# Swapping residues in a nanobody against a HIRAN domain protein

The target is a HIRAN domain-containing protein from Rhodobacterales: MHPLIYSCKLMQTPSDLGRFRLCPGDDLEIGLDDDHVAMLARPRTWASRFVGRGLRPVGRVGSEHEASLRPLVEEGRHMRVRVVNVDGFVDRPEAITISVWVQG

The starting nanobody, numbered sequentially rather than by an antibody scheme, is: EVQLVESGGGLVQPGGSLTLSCAASGSSGELIGMAWYRQAPGKKRELVAGIISSGRTAYMDSVKGRFTISRDNAKNSVYLQMNSLRAEDTAVYYCTAEFLDPETGEETEYWGQGTLVTVSS

Co-folded model of the target and the binder:
Amino acid sequence: MHPLIYSCKLMQTPSDLGRFRLCPGDDLEIGLDDDHVAMLARPRTWASRFVGRGLRPVGRVGSEHEASLRPLVEEGRHMRVRVVNVDGFVDRPEAITISVWVQG
Amino acid sequence: EVQLVESGGGLVQPGGSLTLSCAASGSSGELIGMAWYRQAPGKKRELVAGIISSGRTAYMDSVKGRFTISRDNAKNSVYLQMNSLRAEDTAVYYCTAEFLDPETGEETEYWGQGTLVTVSS
Repeated sequence: MHPLIYSCKLMQTPSDLGRFRLCPGDDLEIGLDDDHVAMLARPRTWASRFVGRGLRPVGRVGSEHEASLRPLVEEGRHMRVRVVNVDGFVDRPEAITISVWVQG
Repeated sequence: EVQLVESGGGLVQPGGSLTLSCAASGSSGELIGMAWYRQAPGKKRELVAGIISSGRTAYMDSVKGRFTISRDNAKNSVYLQMNSLRAEDTAVYYCTAEFLDPETGEETEYWGQGTLVTVSS
């Protein structure tokens, strides 16, 4: 795998982002949501042990990054999205920075 | 909006019992579950017990067998029965309720103000 995006901030994050408990080193899923490339994760709450959680959007990338990612996502290319940095607190994050890697 | 009002805290001797109550008012989508957390001075906030909408429960290990969480659907209330209390149970206890917003799929957690439980001889 080789890096495609070294570092970018997630945009359009949900108001309940803290429920995902994102930390540096965590992996995120990547897919399409409402016809946009989106990063996806499952909420991590005490109730998650009893109530299954589906993948939900946790953010998008800027339009310039989306243009490069979209064809790769659409063709099903193997990709890895990793949380690089979390500004703020794990339960009240202010900003999430990610990296994106692709199998070539 | 949802508002949570706790009651039942106080001073009790070791080996004693207390019942904490939490009354929920308002509505904010689909209830996922309700829980009690506690925070002792100098310690991290920790889950004590939870109950989900199906009635299933979870307890932290140190309180299992001594504490019982229950829900009264008719009164829209949750209770924590605390028996065989110990000095280490001293903490502020917080009621929480977690809702799913049907419009956005987002989850919101509401917190009460907390009720102090002091276990001291």

Nothing here is measured at the bench; every structure and every effect on binding is a computed prediction.

## 1. I32V and I52V

Carrying I32V and I52V, the binder is predicted to be about unchanged in binding, so the starting design remains the template, the sequence on which the next mutant is built. In CDR2, V52 keeps the isoleucine's contacts with target W46, F50 and V51 and adds A47. In CDR1, position 32 grazes target V51 instead of R53. Backbone hydrogen bonds from binder G105 and E107 to the target disappear, but the hydrophobic patch seems to accept either branched side chain.

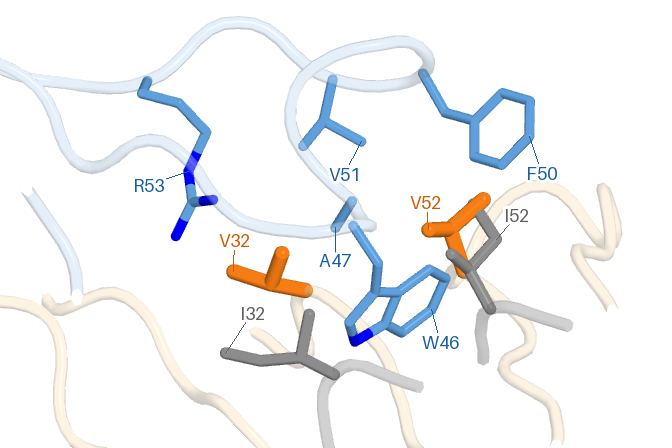
I52V and I32V near target W46, A47, F50, V51 and R53, with old side chains gray, new ones orange and target residues blue. Only one of the repeated predictions is pictured each time, with dashes for its possible hydrogen bonds; the text counts only contacts that most of the models share.

## 2. G50M and G105A

One would expect the G50M/G105A mutant to bind more weakly than the template, which stays. Binder G50 lies just within reach of target W46, and G105 in CDR3 makes a backbone hydrogen bond to target R56. The mutant cannot be placed reliably on the target. Glycine takes little room and permits unusual backbone angles, so either swap could be responsible.

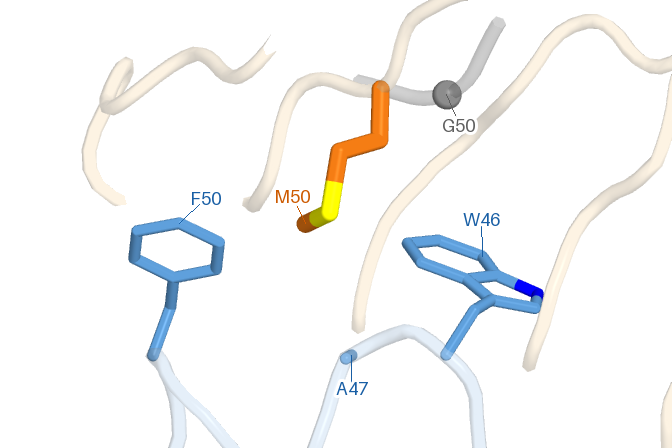
G50M beside target W46, A47 and F50.

## 3. G50I and E106N

With G50I and E106N in place, the target is predicted to be engaged worse than by the template, and neither swap is kept. Binder E106 normally rests against target P14 and D16 and hydrogen-bonds to S15. Asparagine removes a negative charge close to that aspartate, which might seem helpful, yet no dependable binding geometry emerges. Added bulk at binder position 50 is again a suspect.

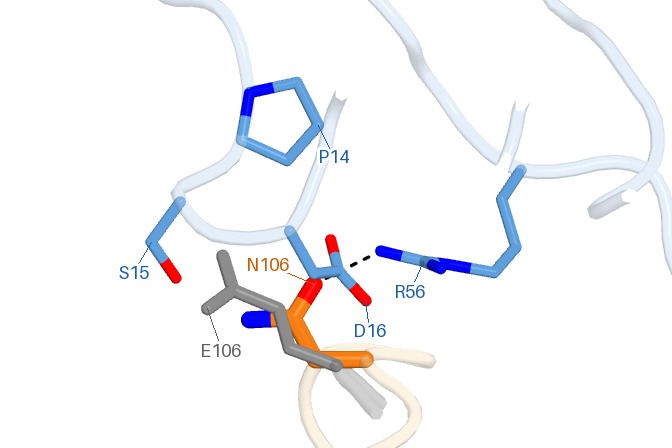
E106N with target P14, S15, D16 and R56.

## 4. G50W

With G50W, predicted binding goes down sharply, and the template keeps its glycine. The light touch on target W46 gives way to a complex too uncertain to interpret. This swap comes alone, so position 50 accounts for the loss. Probably the absence of a side chain here leaves room for the target's tryptophan, which would fit the methionine and isoleucine mutants too.

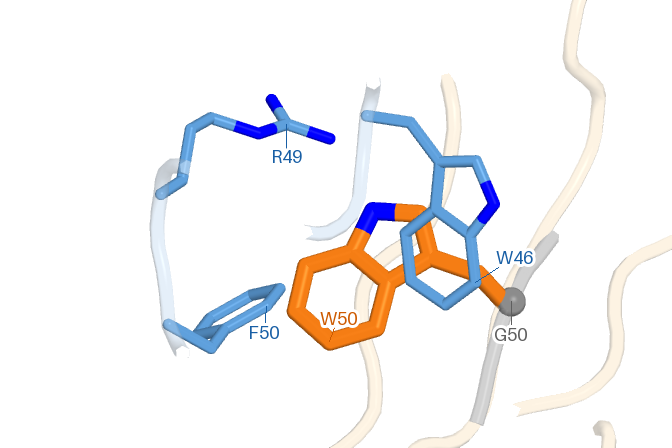
G50W laid onto the template's pose, near target W46, R49 and F50.

## 5. M34Y, I52V and F99Y

The mutant with M34Y, I52V and F99Y is predicted to be affinity-enhancing and becomes the template. Binder V52 again adds target A47 to its contacts with W46, F50 and V51. Binder Y34 only brushes target W46, as methionine does, and position 99 has no lasting contact before or after. The salt bridge from binder E109 to target R19 is lost. These contacts do not explain the gain, and no single swap can take the credit.

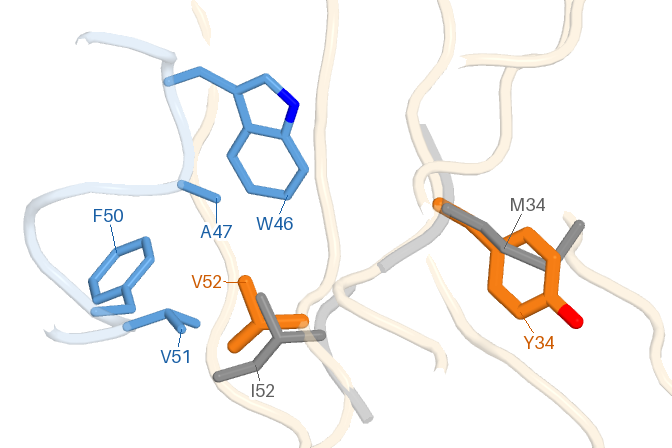
I52V and M34Y with target W46, A47, F50 and V51.

## 6. E107D

The modelled interaction between the target and the E107D mutant is about as strong as before, and E107 stays. This CDR3 glutamate forms salt bridges with target R19 and R53, lies against P43 and makes a backbone hydrogen bond to D16. With the shorter aspartate the binder shifts, keeping the bridge to target R53 and meeting G54, L55 and R56 instead. Binder K44 gains a salt bridge to target D91, while binder A58 leaves target F50. Gains and losses appear to cancel.

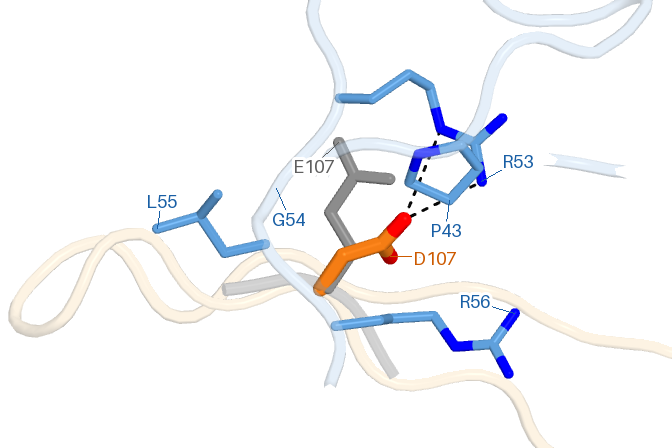
E107D, with the old binder laid onto the new pose, near target P43, R53, G54, L55 and R56.

## 7. I32L, G50M and G105W

Carrying I32L, G50M and G105W, the binder is predicted to be severely impaired relative to the template, which is retained. Binder I32 only skims target A47, V51 and R53, while the two glycines sit by target W46 and R56. No trustworthy pose is found for the mutant. Crowding at position 50 is plausible, though the other swaps may add to the damage.

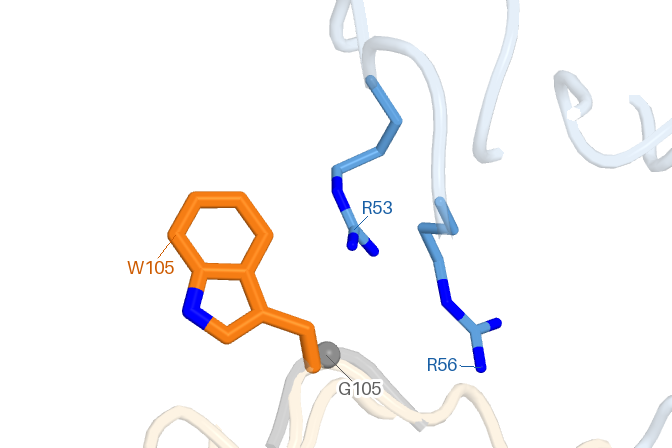
G105W beside target R53 and R56.

## 8. Y34M and A35L

One would expect the Y34M/A35L mutant to bind far more weakly than the template, so it is dropped. Its placement on the target is unresolved. Y34M restores the starting residue at a position of marginal contact, whereas A35L enlarges a CDR1 side chain that sits directly against target W46. Leucine is the likelier cause, although the pair does not isolate it.

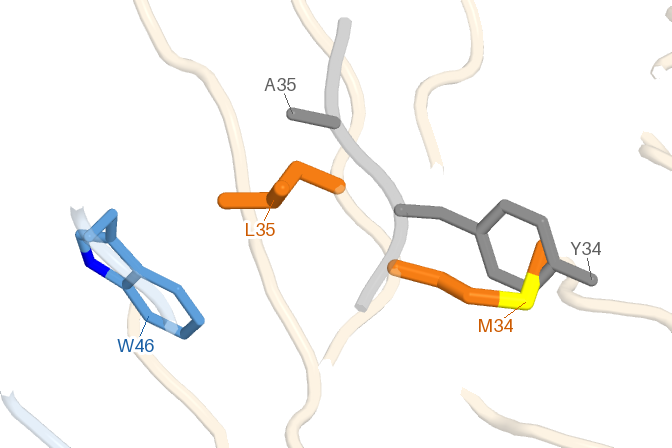
A35L and Y34M next to target W46.

## 9. A35V

With A35V in place, the target is predicted to be engaged worse than by the template, and alanine stays. Valine still contacts target W46, so no lost partner explains the result. Its two extra methyl groups probably fit poorly against the indole ring. A more hydrophobic side chain helps only where there is room for it.

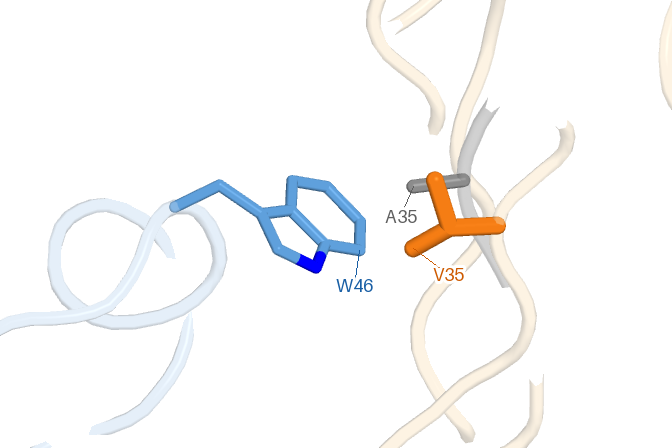
A35V against target W46.

## 10. A58P and L100E

With A58P and L100E, predicted binding goes up, and both swaps enter the template. In CDR2, A58 contacts only target F50, whereas P58 reaches W46 as well; proline rings often sit well against aromatic faces. Binder position 100 has no persistent contact as either residue at this stage, but binder E109 regains its salt bridge to target R19. Better packing and more negative charge near target arginines are both plausible contributors.

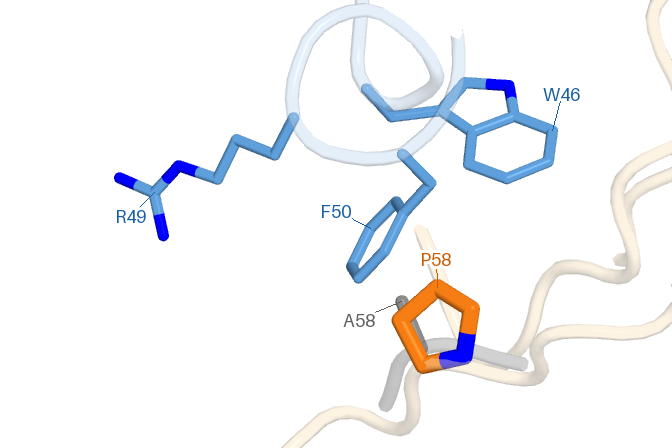
A58P with target W46, R49 and F50.

## 11. E106M

The E106M mutant is classed as roughly affinity-neutral in the prediction, and the template keeps E106. Methionine still lies against target D16 and removes the pairing of like charges, but it gives up the hydrogen bond to target S15. The two effects may offset each other.

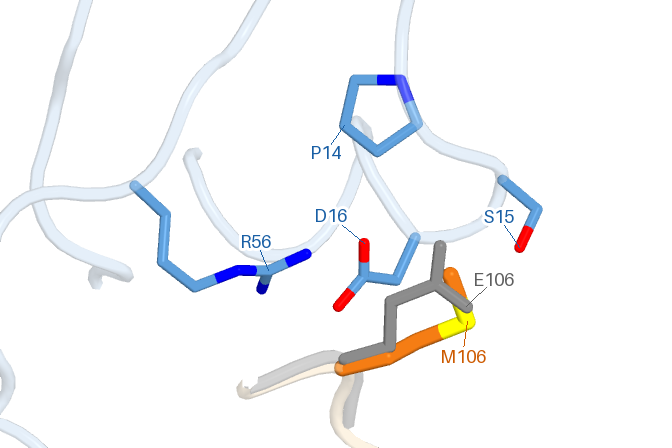
E106M near target P14, S15, D16 and R56.

## 12. V52K

The predicted interaction between the target and the V52K mutant suffers greatly, so valine stays. Binder V52 nestles among target W46, A47, F50 and V51, while the lysine mutant finds no convincing way to dock. Burying a charge among those nonpolar groups would cost it its water and offer no counter-charge, a penalty that neither valine nor isoleucine pays.

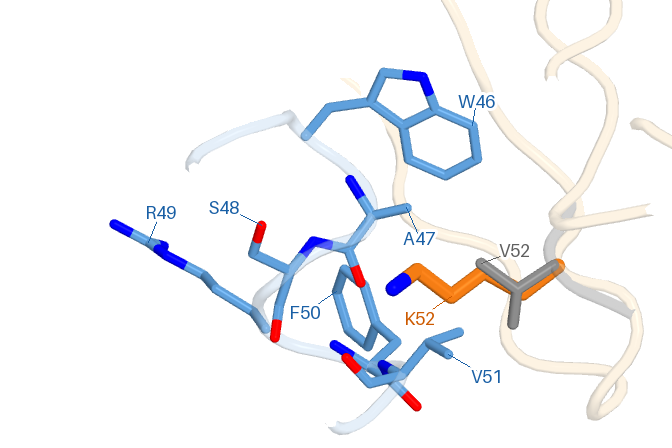
V52K laid onto the template's pose, by target W46, A47, F50 and V51.

## 13. G33A

Carrying G33A, the binder is predicted to be improved in binding, and this mutant becomes the template. Glycine at this CDR1 position makes no consistent contact, whereas alanine presses against target W46. The methyl group probably fills a small gap beside the ring, and it may also steady the backbone. Compare position 35, where enlargement near the same tryptophan is unfavorable.

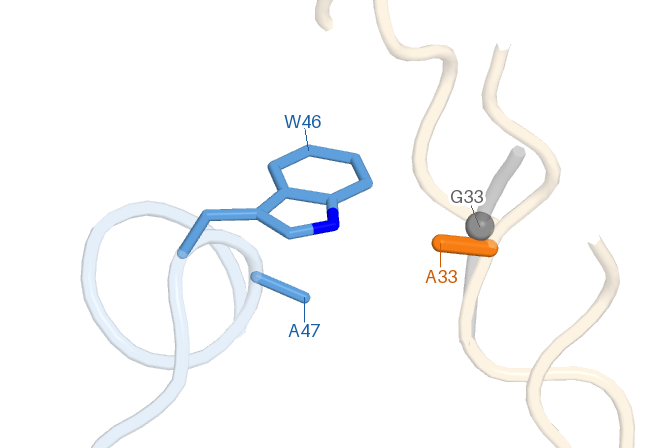
G33A beside target W46 and A47.

## 14. R56L and E107Y

One would expect the R56L/E107Y mutant to bind much more weakly than the template, and it is set aside. Binder position 56 contacts target F50 as either residue. Binder Y107 lies along target R19, P43, T45 and R53 and hydrogen-bonds to R53, but both of the glutamate's salt bridges vanish. Binder E98 also loses its bonds to target R19 and W46. Extra packing seems a poor substitute for charge pairing, although R56L may share the blame.

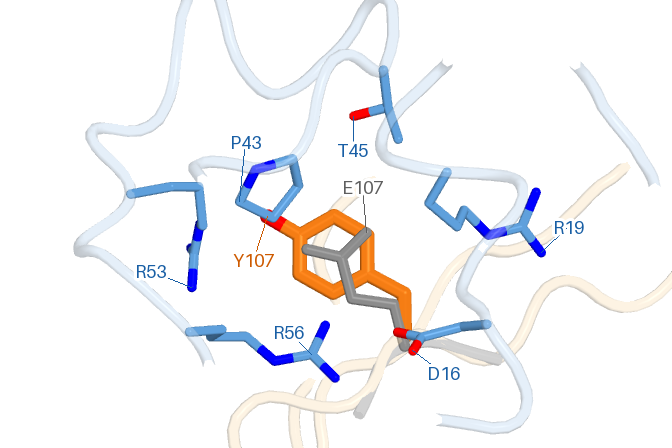
E107Y among target D16, R19, P43, T45, R53 and R56.

## 15. E98R

With E98R in place, the target is predicted to be engaged far worse than by the template, which stands. E98 in CDR3 forms a salt bridge with target R19 and a hydrogen bond to W46; arginine makes neither and merely grazes target R19 and T45. Neighboring contacts rearrange, and a new bridge from binder E100 to target R56 does not compensate. Reversing the charge beside a target arginine likely turns attraction into repulsion.

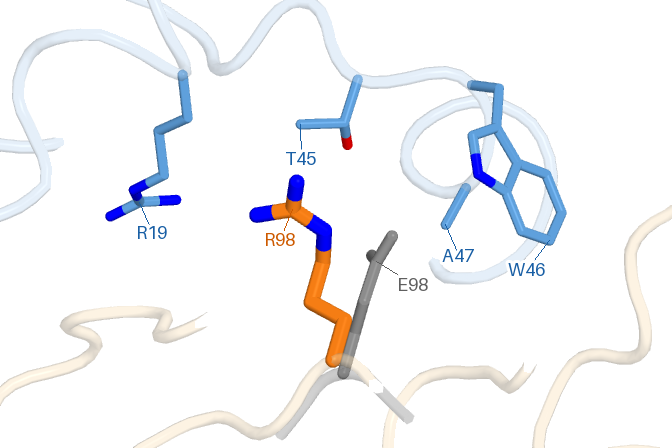
E98R with target R19, T45, W46 and A47.

## 16. G50Y, T104V and G105A

With G50Y, T104V and G105A, computed binding goes down steeply, and none is carried forward. In the template, T104 lightly touches target R56 and G105 hydrogen-bonds to it through the backbone. The mutant's own contacts are too uncertain to read. Tyrosine at binder position 50 could crowd target W46, but its effect cannot be separated from the CDR3 swaps.

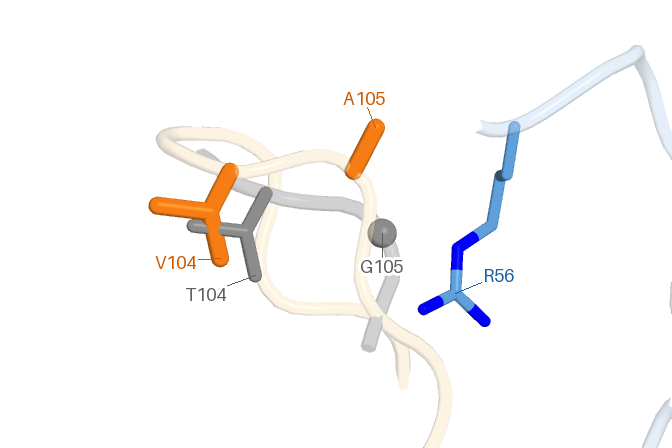
G105A and T104V beside target R56.

## 17. A35L, R56S and E109Q

The mutant with A35L, R56S and E109Q is predicted to be strongly affinity-reducing, leaving the template as it is. No reliable complex is obtained. Serine shortens a side chain that lies on target F50, and glutamine removes a charge at the edge of target R19. Leucine may again crowd target W46, in keeping with the other enlargements of binder A35.

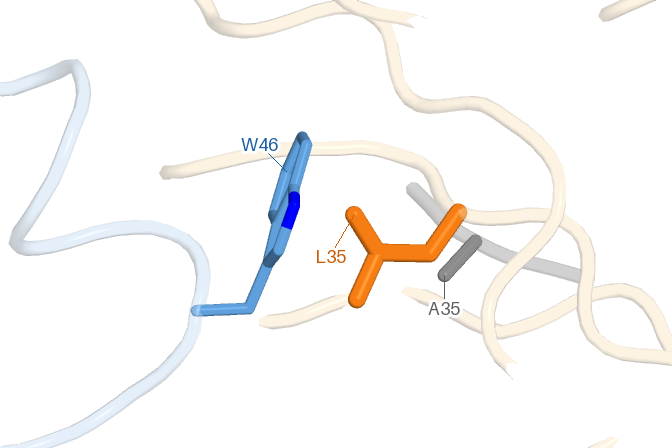
A35L next to target W46.

## The final design and what the target wants

The best design is mutant 13, which carries G33A, M34Y, I52V, A58P, F99Y and L100E: EVQLVESGGGLVQPGGSLTLSCAASGSSGELIAYAWYRQAPGKKRELVAGIVSSGRTPYMDSVKGRFTISRDNAKNSVYLQMNSLRAEDTAVYYCTAEYEDPETGEETEYWGQGTLVTVSS

It is predicted to bind far better than the starting nanobody, with moderate confidence in the modelled interface.

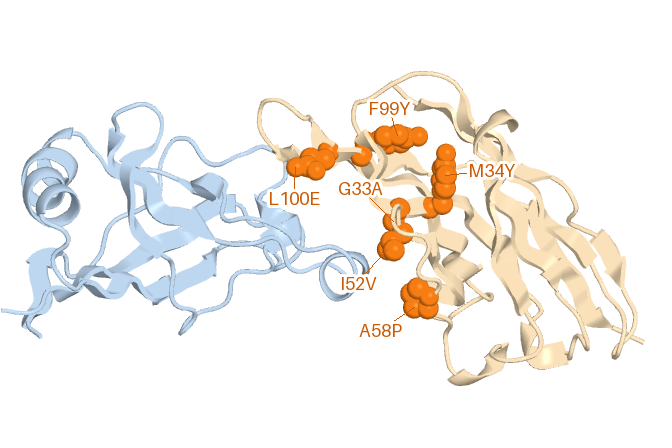
The whole final complex, with the target pale blue, the binder pale orange and side chains that differ from the start as orange spheres.

The predictions favor a closely fitted, mostly nonpolar pocket around target W46 and F50. Binder A33, A35, framework L47, V52 and P58 surround the tryptophan, while framework Y37 and CDR3 E98 hydrogen-bond to it. Binder V52, R56 and P58 cover the phenylalanine. Alanine is preferred at 33 and 35, glycine at 50, and valine or isoleucine at 52. Proline suits 58, though it is tested only together with L100E.

They also favor an acidic CDR3 facing the target's arginines. In the final model, binder E98 pairs with target R19, E100 with R53, and E107 with both. Aspartate is tolerated at binder position 107 and methionine at 106. Binder G105, with its backbone bond to target R56, is sensible to keep, although it is never swapped alone.

The changes they disfavor are bulk at binder positions 35 and 50, a positive charge at 52 or 98 and, less certainly, loss of the acid at 107.